The starting design is a 76-residue helical minibinder set against a heme-degrading domain-containing protein from Erysipelotrichales.

Target: MEELLQLEKDLSFISFDHEDAYHLGQMLVDKVNTQNLKPLRIRIVLNHDIVFQYLMNGKNGEEWLNRKQKTVEMFEHSSYYIWTCQETNHQYDKYLDDDSMAICGGGFPLIVNDEIIGCCIVSGLQHDQDHQIIVDCLKELKRKKEDL

Starting design: MLKKLDKKLTPTEIYVYNKAQELLKEYGGKFTKEVISKLLKNQPYGETLKKILKEQGILNKELEKLIEEVKEEIDY

The predicted pose of the binder on its target:
């Protein structure tokens, strides 16, 4: 749990615009191709607007994207952190049968100057792998932005 | 129908156990694909389900394979 909160802090940004969202989406697609992963559903939201959405070949529908987005927006943490809190402390029992929520990995808040301005959502792998691919791509994006 | 376990369960295990009992009672007492799909549809509890079934002595290769197929179809 503490490591996941630190990860949210470590992967925050000084700036994050629509071009950053586009690059993040492309990085996620590239990860699938280079690592031979299963196809993804990808959504990136900034200021309540979907600024990137891509359903790779073989994926249909956006229900899991909607559910994970709502979870991140409501609880203001990664959905994997929310999963971990449920597994250890039962903090979200009343949401387990709520079809509009997703207590599982694959949603991550986009934080700029300590404010949540959006989220990155991934569906299509195991839920812990959905979380990890977002983390890996955010680390790479942050590194690239710091090199400029 | 599932037997009562002697050891203390985590809250997630209790939730999955109770949901499984409810679905077995409603759908004829067998872990069919339909029962497993309903059990796993909202949350990724496939590993928890396998743990419970193993402790019950009823997890075999066929059932384990079916659980993995359902997880793949739900596509969290």
């Amino acid at each position: 749990m503490e490591e996941l909160l630190q990860l949210e802090k470590d992967l925050s940004f000084i700036s994050f615009d629509h071009e950053d969202a586009y690059h993040l989406g492309q990085m996620l697609v590239d990860k699938v191709n280079t690592q031979n992963l299963k196809p993804l559903r990808i959504r990136i939201v900034l200021n309540h607007d979907i600024v990137f959405q891509y359903l790779m070949n073989g994926k249909n529908g956006e229900e899991w994207l909607n559910r994970k987005q709502k979870t991140v927006e409501m609880f203001e943490h990664s959905s994997y952190y929310i999963w971990t809190c449920q597994e250890t402390n039962h903090q979200y029992d009343k949401y387990l049968d709520d079809d509009s929520m997703a207590i599982c990995g694959g949603g991550f808040p986009l934080i700029v100057n300590d404010e949540i301005i959006g989220c990155c959502i991934v569906s299509g792998l195991q839920h812990d792998q959905d979380h990890q691919i977002i983390v890996d791509c955010l680390k790479e994006l942050k590194r690239k932005k710091e090199d400029l | 129908m599932l037997k009562k376990l002697d050891k203390k369960l985590t809250p997630t295990e209790i939730y999955v156990y109770n949901k499984a009992q409810e679905l077995l009672k409603e759908y004829g007492g067998k872990f069919t694909k339909e029962v497993i799909s309903k059990l796993l549809k909202n949350q990724p509890y496939g590993e928890t389900l396998k743990k419970i079934l193993k402790e019950q002595g009823i997890l075999n290769k066929e059932l384990e394979k079916l659980i993995e197929e359902v997880k793949e179809e739900i596509d969290y």

The binder's first helix lies along target Glu87, His90, Leu96 and Asp97. Its residues 42 to 45 sit beside target Trp83, Ile103 and Cys104, and its tail reaches target Arg41, Lys59 and Trp64.

Nothing here is measured in a lab; every structure and outcome is computed. Each mutant is compared with the template, the best design so far. Replaced residues are always the binder's, and their partners the target's.

Ile74 and Tyr76 both lean on target Trp64. What is your call on Ile74 to Thr with Tyr76 to Asn: keep, cut, or indifferent?

Prediction: Cut; binding worsens. The mutant cannot be placed reliably. Small polar side chains probably cover the tryptophan ring poorly.

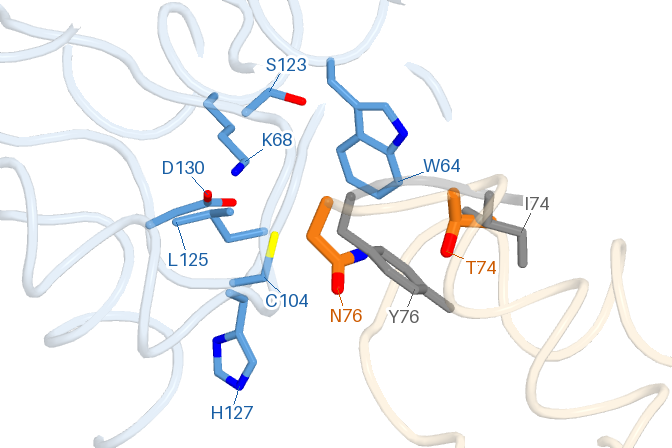
Binder Ile74 to Thr and Tyr76 to Asn near target Trp64, Lys68 and Ser123, with old side chains gray, new ones orange and target residues blue. The close-ups each come from a single predicted structure, whose polar contacts are dashed; only those that persist from model to model count as bonds in the text.

Gln43 hydrogen-bonds to the backbone of target Leu96 and Ile103, Ile74 rests on Trp64, and Asp75 forms salt bridges with Arg41 and Lys59. What would you expect Gln43 to Pro, Ile74 to Lys and Asp75 to Gly to do to binding?

Prediction: Probably strengthen it, so this becomes the template. The binder shifts, bringing Pro43 against target Trp64 and Cys104, while Lys74 and Gly75 hold Trp64 and Arg41 through backbone hydrogen bonds. The new fit may outweigh the lost salt bridges, though no single replacement can be credited.

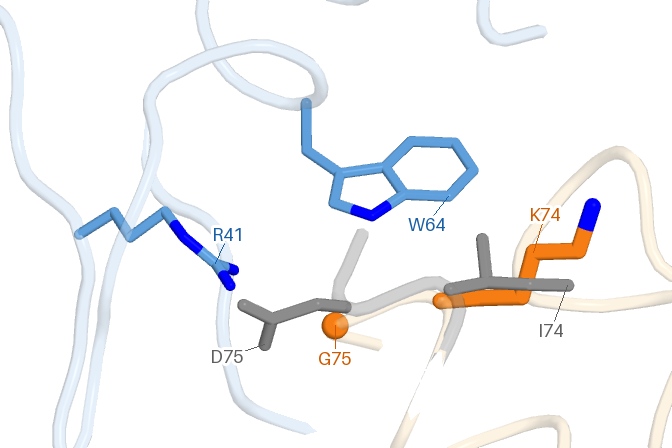
Asp75 to Gly and Ile74 to Lys near target Arg41 and Trp64, with the old binder laid onto the new pose.

Pro11 nestles against target Gln86, Glu87 and His90, and Tyr76 against Trp64. How do you rate Pro11 to Gly with Tyr76 to Phe: helps, hurts, or neutral?

Prediction: Helps greatly, and both carry forward. Gly11 bonds backbone to backbone with target Glu87, binder Thr10 and Ile14 gain packing, and Phe76 stays on Trp64. Unlike proline, glycine has a backbone NH to donate, which may let the helix settle closer.

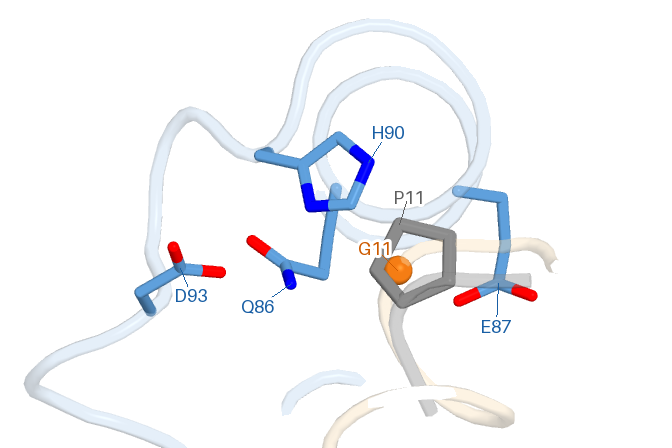
Pro11 to Gly near target Gln86, Glu87 and His90.

Tyr45 hydrogen-bonds to target Leu96's backbone, and Gly75's backbone to Arg41. True or false: Tyr45 to Met with Gly75 to Asp changes predicted binding very little?

Prediction: False; it deteriorates sharply. Met45 touches Leu96 but lacks tyrosine's hydroxyl. Asp75 regains the salt bridges, yet binder Lys41 and Asn42 lose bonds to the target's backbone, perhaps a greater cost.

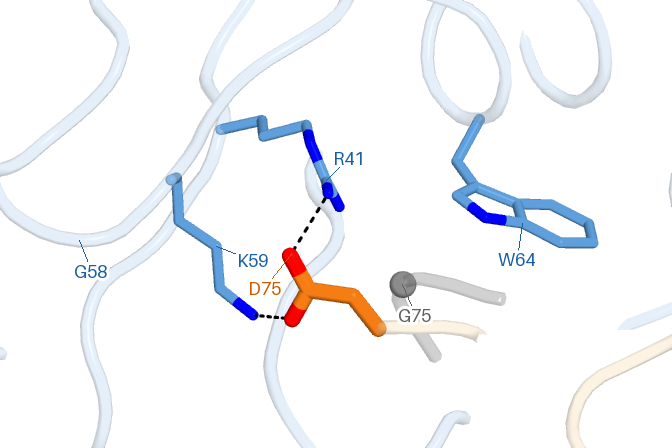
Gly75 to Asp near target Arg41, Lys59 and Trp64.

From those same contacts, would you keep, cut, or shrug at Tyr45 to Ala with Gly75 to Asp?

Prediction: Cut; binding is much worse. Ala45 has no lasting contact, and the salt bridges again fail to compensate. Both mutants remove the tyrosine and add the aspartate, so either could be responsible.

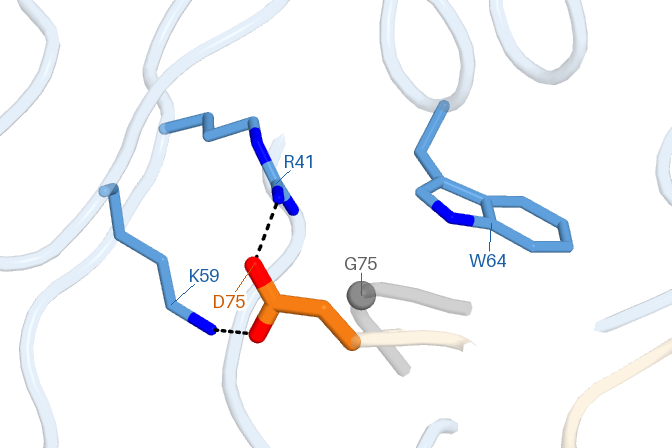
Gly75 to Asp beside target Arg41 and Lys59.

Leu9 grazes target His90, and Gly75 holds Arg41. What should Leu9 to Arg with Gly75 to Ile do to binding?

Prediction: Probably weaken it. Arg9's backbone bonds to His90 and Ile75 meets Lys59, but binder residues 10 to 12 lose hydrogen bonds to target Glu87, apparently a poor trade.

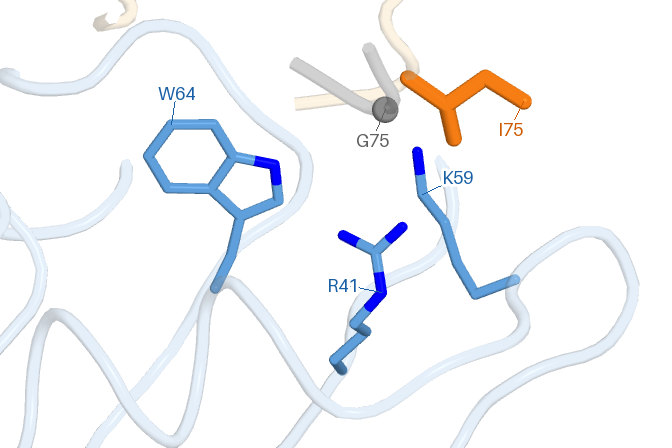
Gly75 to Ile near target Arg41, Lys59 and Trp64.

Pro44 sits against target Cys104 and His127, while Glu47 brushes Gln126. Does Pro44 to Ala with Glu47 to Asp help, hurt, or do neither?

Prediction: Hurts. Asp47 gains a hydrogen bond to Gln126, but Ala44 keeps only His127. Proline's ring may fill this spot better and steady the start of its helix.

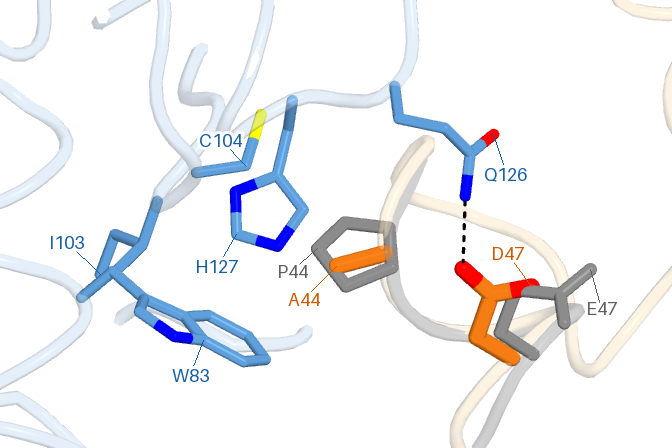
Pro44 to Ala and Glu47 to Asp near target Cys104, Gln126 and His127.

Lys71 skims target Gln126, and Gly75 bonds to Arg41. True or false: Lys71 to Asn with Gly75 to Trp leaves predicted binding about the same?

Prediction: False; it deteriorates badly. Asn71 makes no stable contact. Trp75 lies on target Trp64 while binder Phe76 leaves it, suggesting that the added bulk displaces a useful ring.

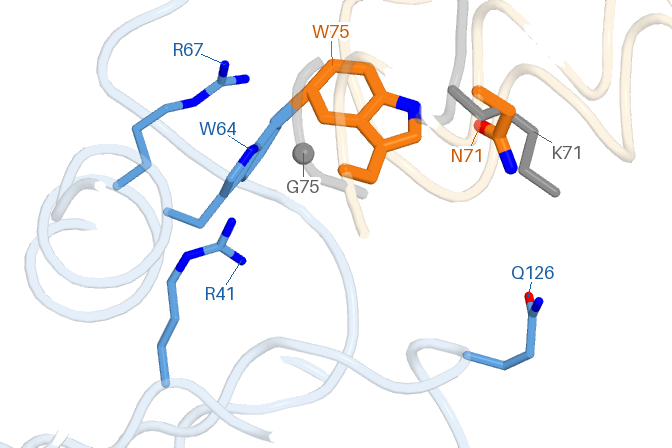
Gly75 to Trp and Lys71 to Asn near target Arg41, Trp64 and Gln126.

Thr12 hydrogen-bonds to target Glu87 through side chain and backbone; Leu9 and Lys19 just reach His90 and Asp97, respectively. Keep, cut, or indifferent: Leu9 to Ile, Thr12 to Val and Lys19 to Ala?

Prediction: Cut; binding worsens greatly. Ile9 still grazes His90, and Ala19 loses touch. Val12 meets Trp83 and Glu87 but has no hydroxyl to offer the carboxylate, a plausible part of the loss.

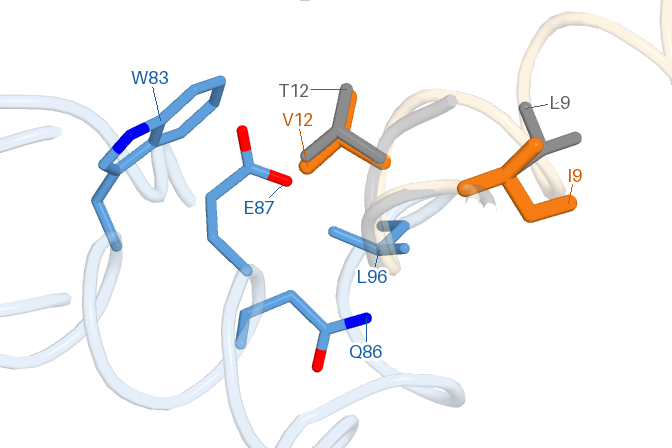
Thr12 to Val and Leu9 to Ile, with target Trp83, Glu87 and Leu96.

Tyr15 covers target Leu96 and bonds to Asp97, while Pro43 and Pro44 flank Cys104. What do you expect from Tyr15 to Lys, Pro43 to Ser and Pro44 to Phe?

Prediction: Probably far weaker binding. No dependable placement emerges. Losing an aromatic ring and both rigid prolines may unsettle two patches at once.

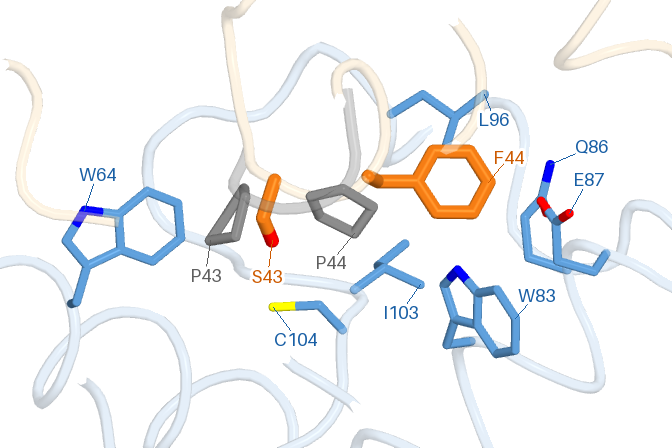
Pro43 to Ser and Pro44 to Phe near target Trp64, Trp83 and Cys104.

Gly11 bonds to target Glu87's backbone, and Phe76 rests on Trp64. Is Gly11 to Asn with Phe76 to Met helpful, harmful, or neutral?

Prediction: Harmful. Met76 stays on Trp64, and Asn11 bonds to Gln86, Glu87 and His90, but binder Thr10 and Ile14 lose their packing. A side chain at position 11 may prop the helix away.

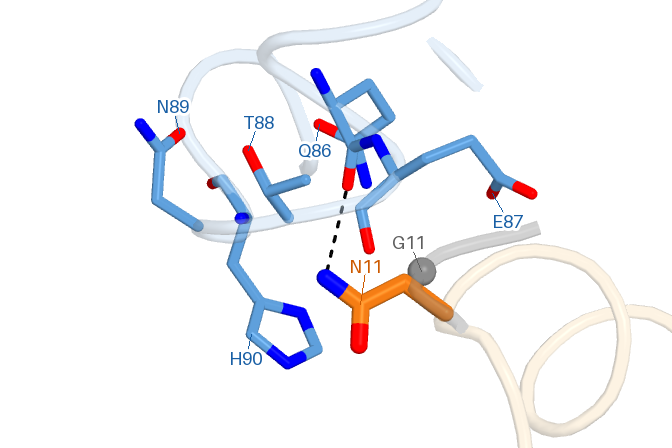
Gly11 to Asn near target Gln86, Glu87 and His90.

Tyr15 lies across target Leu96 and Asp97, and Pro44 against Cys104 and His127. True or false: Tyr15 to Ala with Pro44 to Ile hardly alters predicted binding?

Prediction: False; it falls steeply. Ala15 scarcely reaches Leu96, Ile44 swaps Cys104 for Trp83, and binder Thr10 and Gly11 release target Glu87. The tyrosine may help seat the whole helix.

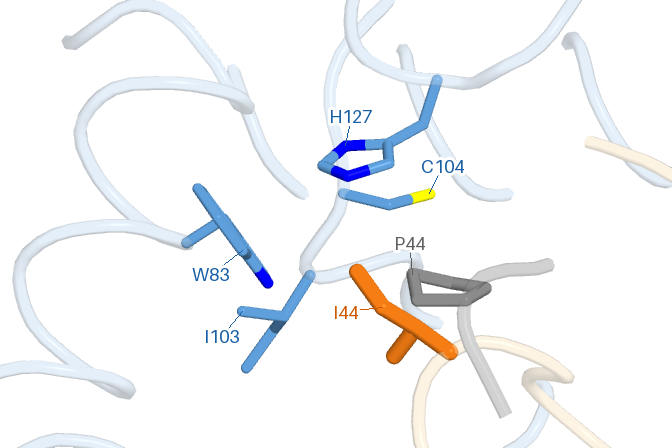
Pro44 to Ile near target Trp83, Cys104 and His127.

Lys19 brushes target Asp97; Asn42 touches Ala102 and bonds to Ile103's backbone. Your call on Lys19 to Tyr with Asn42 to Trp: keep, cut, or indifferent?

Prediction: Cut; binding is far worse. The binder finds no convincing position. Tryptophan may be too bulky for a site lined with backbone groups, though Tyr19 could contribute.

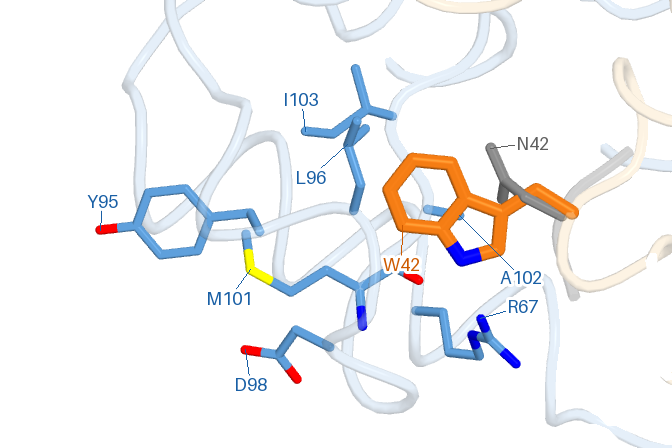
Asn42 to Trp near target Leu96, Ala102 and Ile103.

Pro43 contacts target Trp64 and Cys104, and Lys74's backbone bonds to Trp64. How would Pro43 to Glu with Lys74 to Glu affect binding?

Prediction: Probably weaken it greatly. The placement becomes uncertain. A carboxylate likely suits proline's nonpolar niche poorly, and added negative charge may be unwelcome on this acidic target.

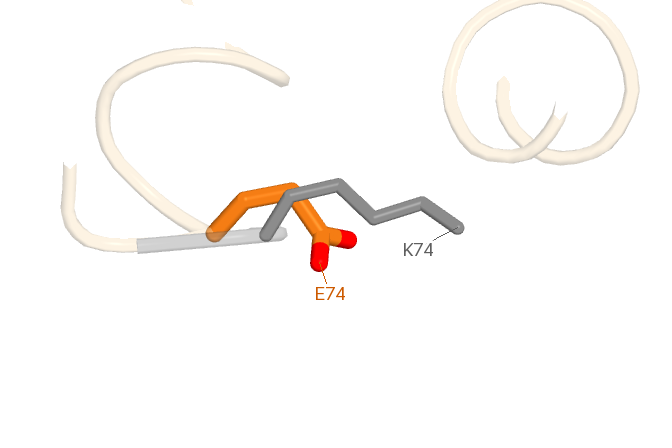
Lys74 to Glu, with no target residue near enough to draw.

Lys7 has no regular partner, and Asn42 bonds to target Ile103's backbone. Rate Lys7 to Arg with Asn42 to Gln: helps, hurts, or neutral?

Prediction: Helps, and this becomes the template. Arg7 remains unpartnered, while Gln42 bonds to the backbone of Tyr95, Leu96 and Ile103, and binder Tyr45 settles against Leu96. Glutamine's longer reach is the likelier cause, though it is not tested alone.

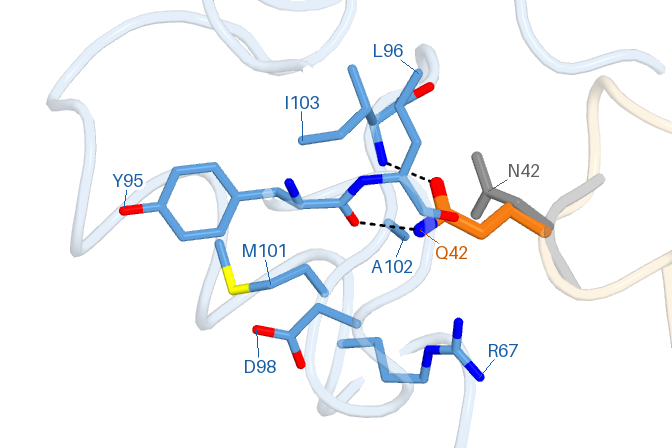
Asn42 to Gln near target Tyr95, Leu96 and Ile103.

Ile14 leans on target His90, and Gly75 holds Arg41. True or false: Ile14 to Phe with Gly75 to Pro makes little difference to predicted binding?

Prediction: False; it deteriorates markedly. Phe14 keeps His90, but Pro75 loses the Arg41 bond and binder Lys74 its bond to Trp64. Proline probably restricts the bend this tail needs.

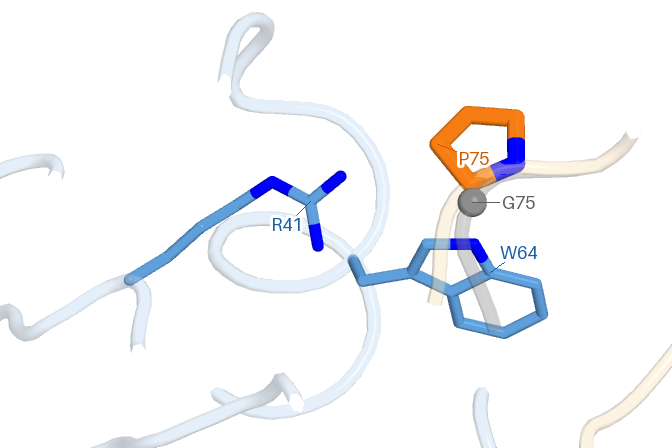
Gly75 to Pro near target Arg41 and Trp64.

Gly75 bonds to target Arg41, and Phe76 covers Trp64. Would you keep, cut, or shrug at Gly75 to Trp with Phe76 to Leu?

Prediction: Cut; binding worsens greatly. Trp75 retains the backbone bond, but Leu76 leaves Trp64 and bonds through its backbone to Arg41 and Asn60. Losing that ring contact is again a plausible cause.

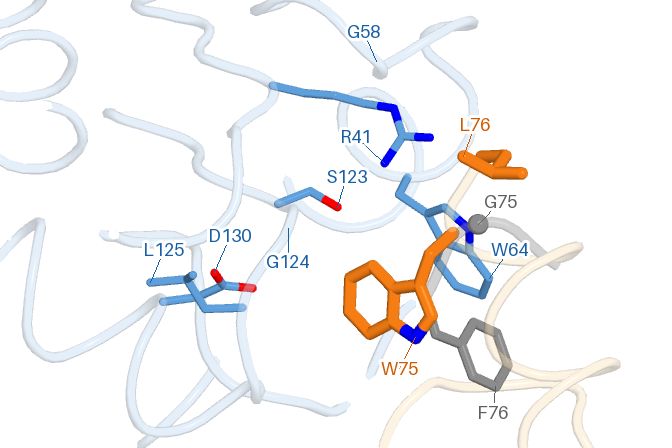
Gly75 to Trp and Phe76 to Leu near target Arg41 and Trp64.

The best design carries Arg7, Gly11, Gln42, Pro43, Lys74, Gly75 and Phe76. It has a confidently modelled interface and is predicted to bind far better than the start.

Final design: MLKKLDRKLTGTEIYVYNKAQELLKEYGGKFTKEVISKLLKQPPYGETLKKILKEQGILNKELEKLIEEVKEEKGF

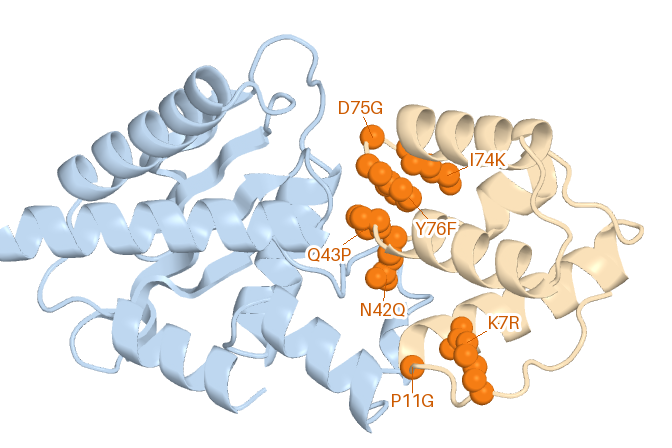
The whole final complex, with the target pale blue, the binder pale orange and side chains that differ from the start as orange spheres.

What does this target want? Since replacements always come in groups, each preference is an inference. In the first helix, the predictions favor hydroxyls at Thr10 and Thr12 around a minimal Gly11, all bonding to target Glu87, with Ile14 on His90 and Tyr15 across Leu96 and Asp97.

In the middle, they favor a positive Lys41 near target Asp97 and Asp99, a long amide at Gln42 reaching the target's backbone, compact prolines at 43 and 44 around Cys104, and Tyr45 bonding to Leu96. In the tail, they favor backbone bonds from Lys74 and a flexible Gly75, with an aromatic Phe76 on target Trp64.

They argue against bulk at 42, side chains at 11 or 75, acids at 43 and 74, and removing the rings at 15, 44, 45 or 76. New salt bridges or hydrogen bonds seem of little use when they cost the close fit elsewhere.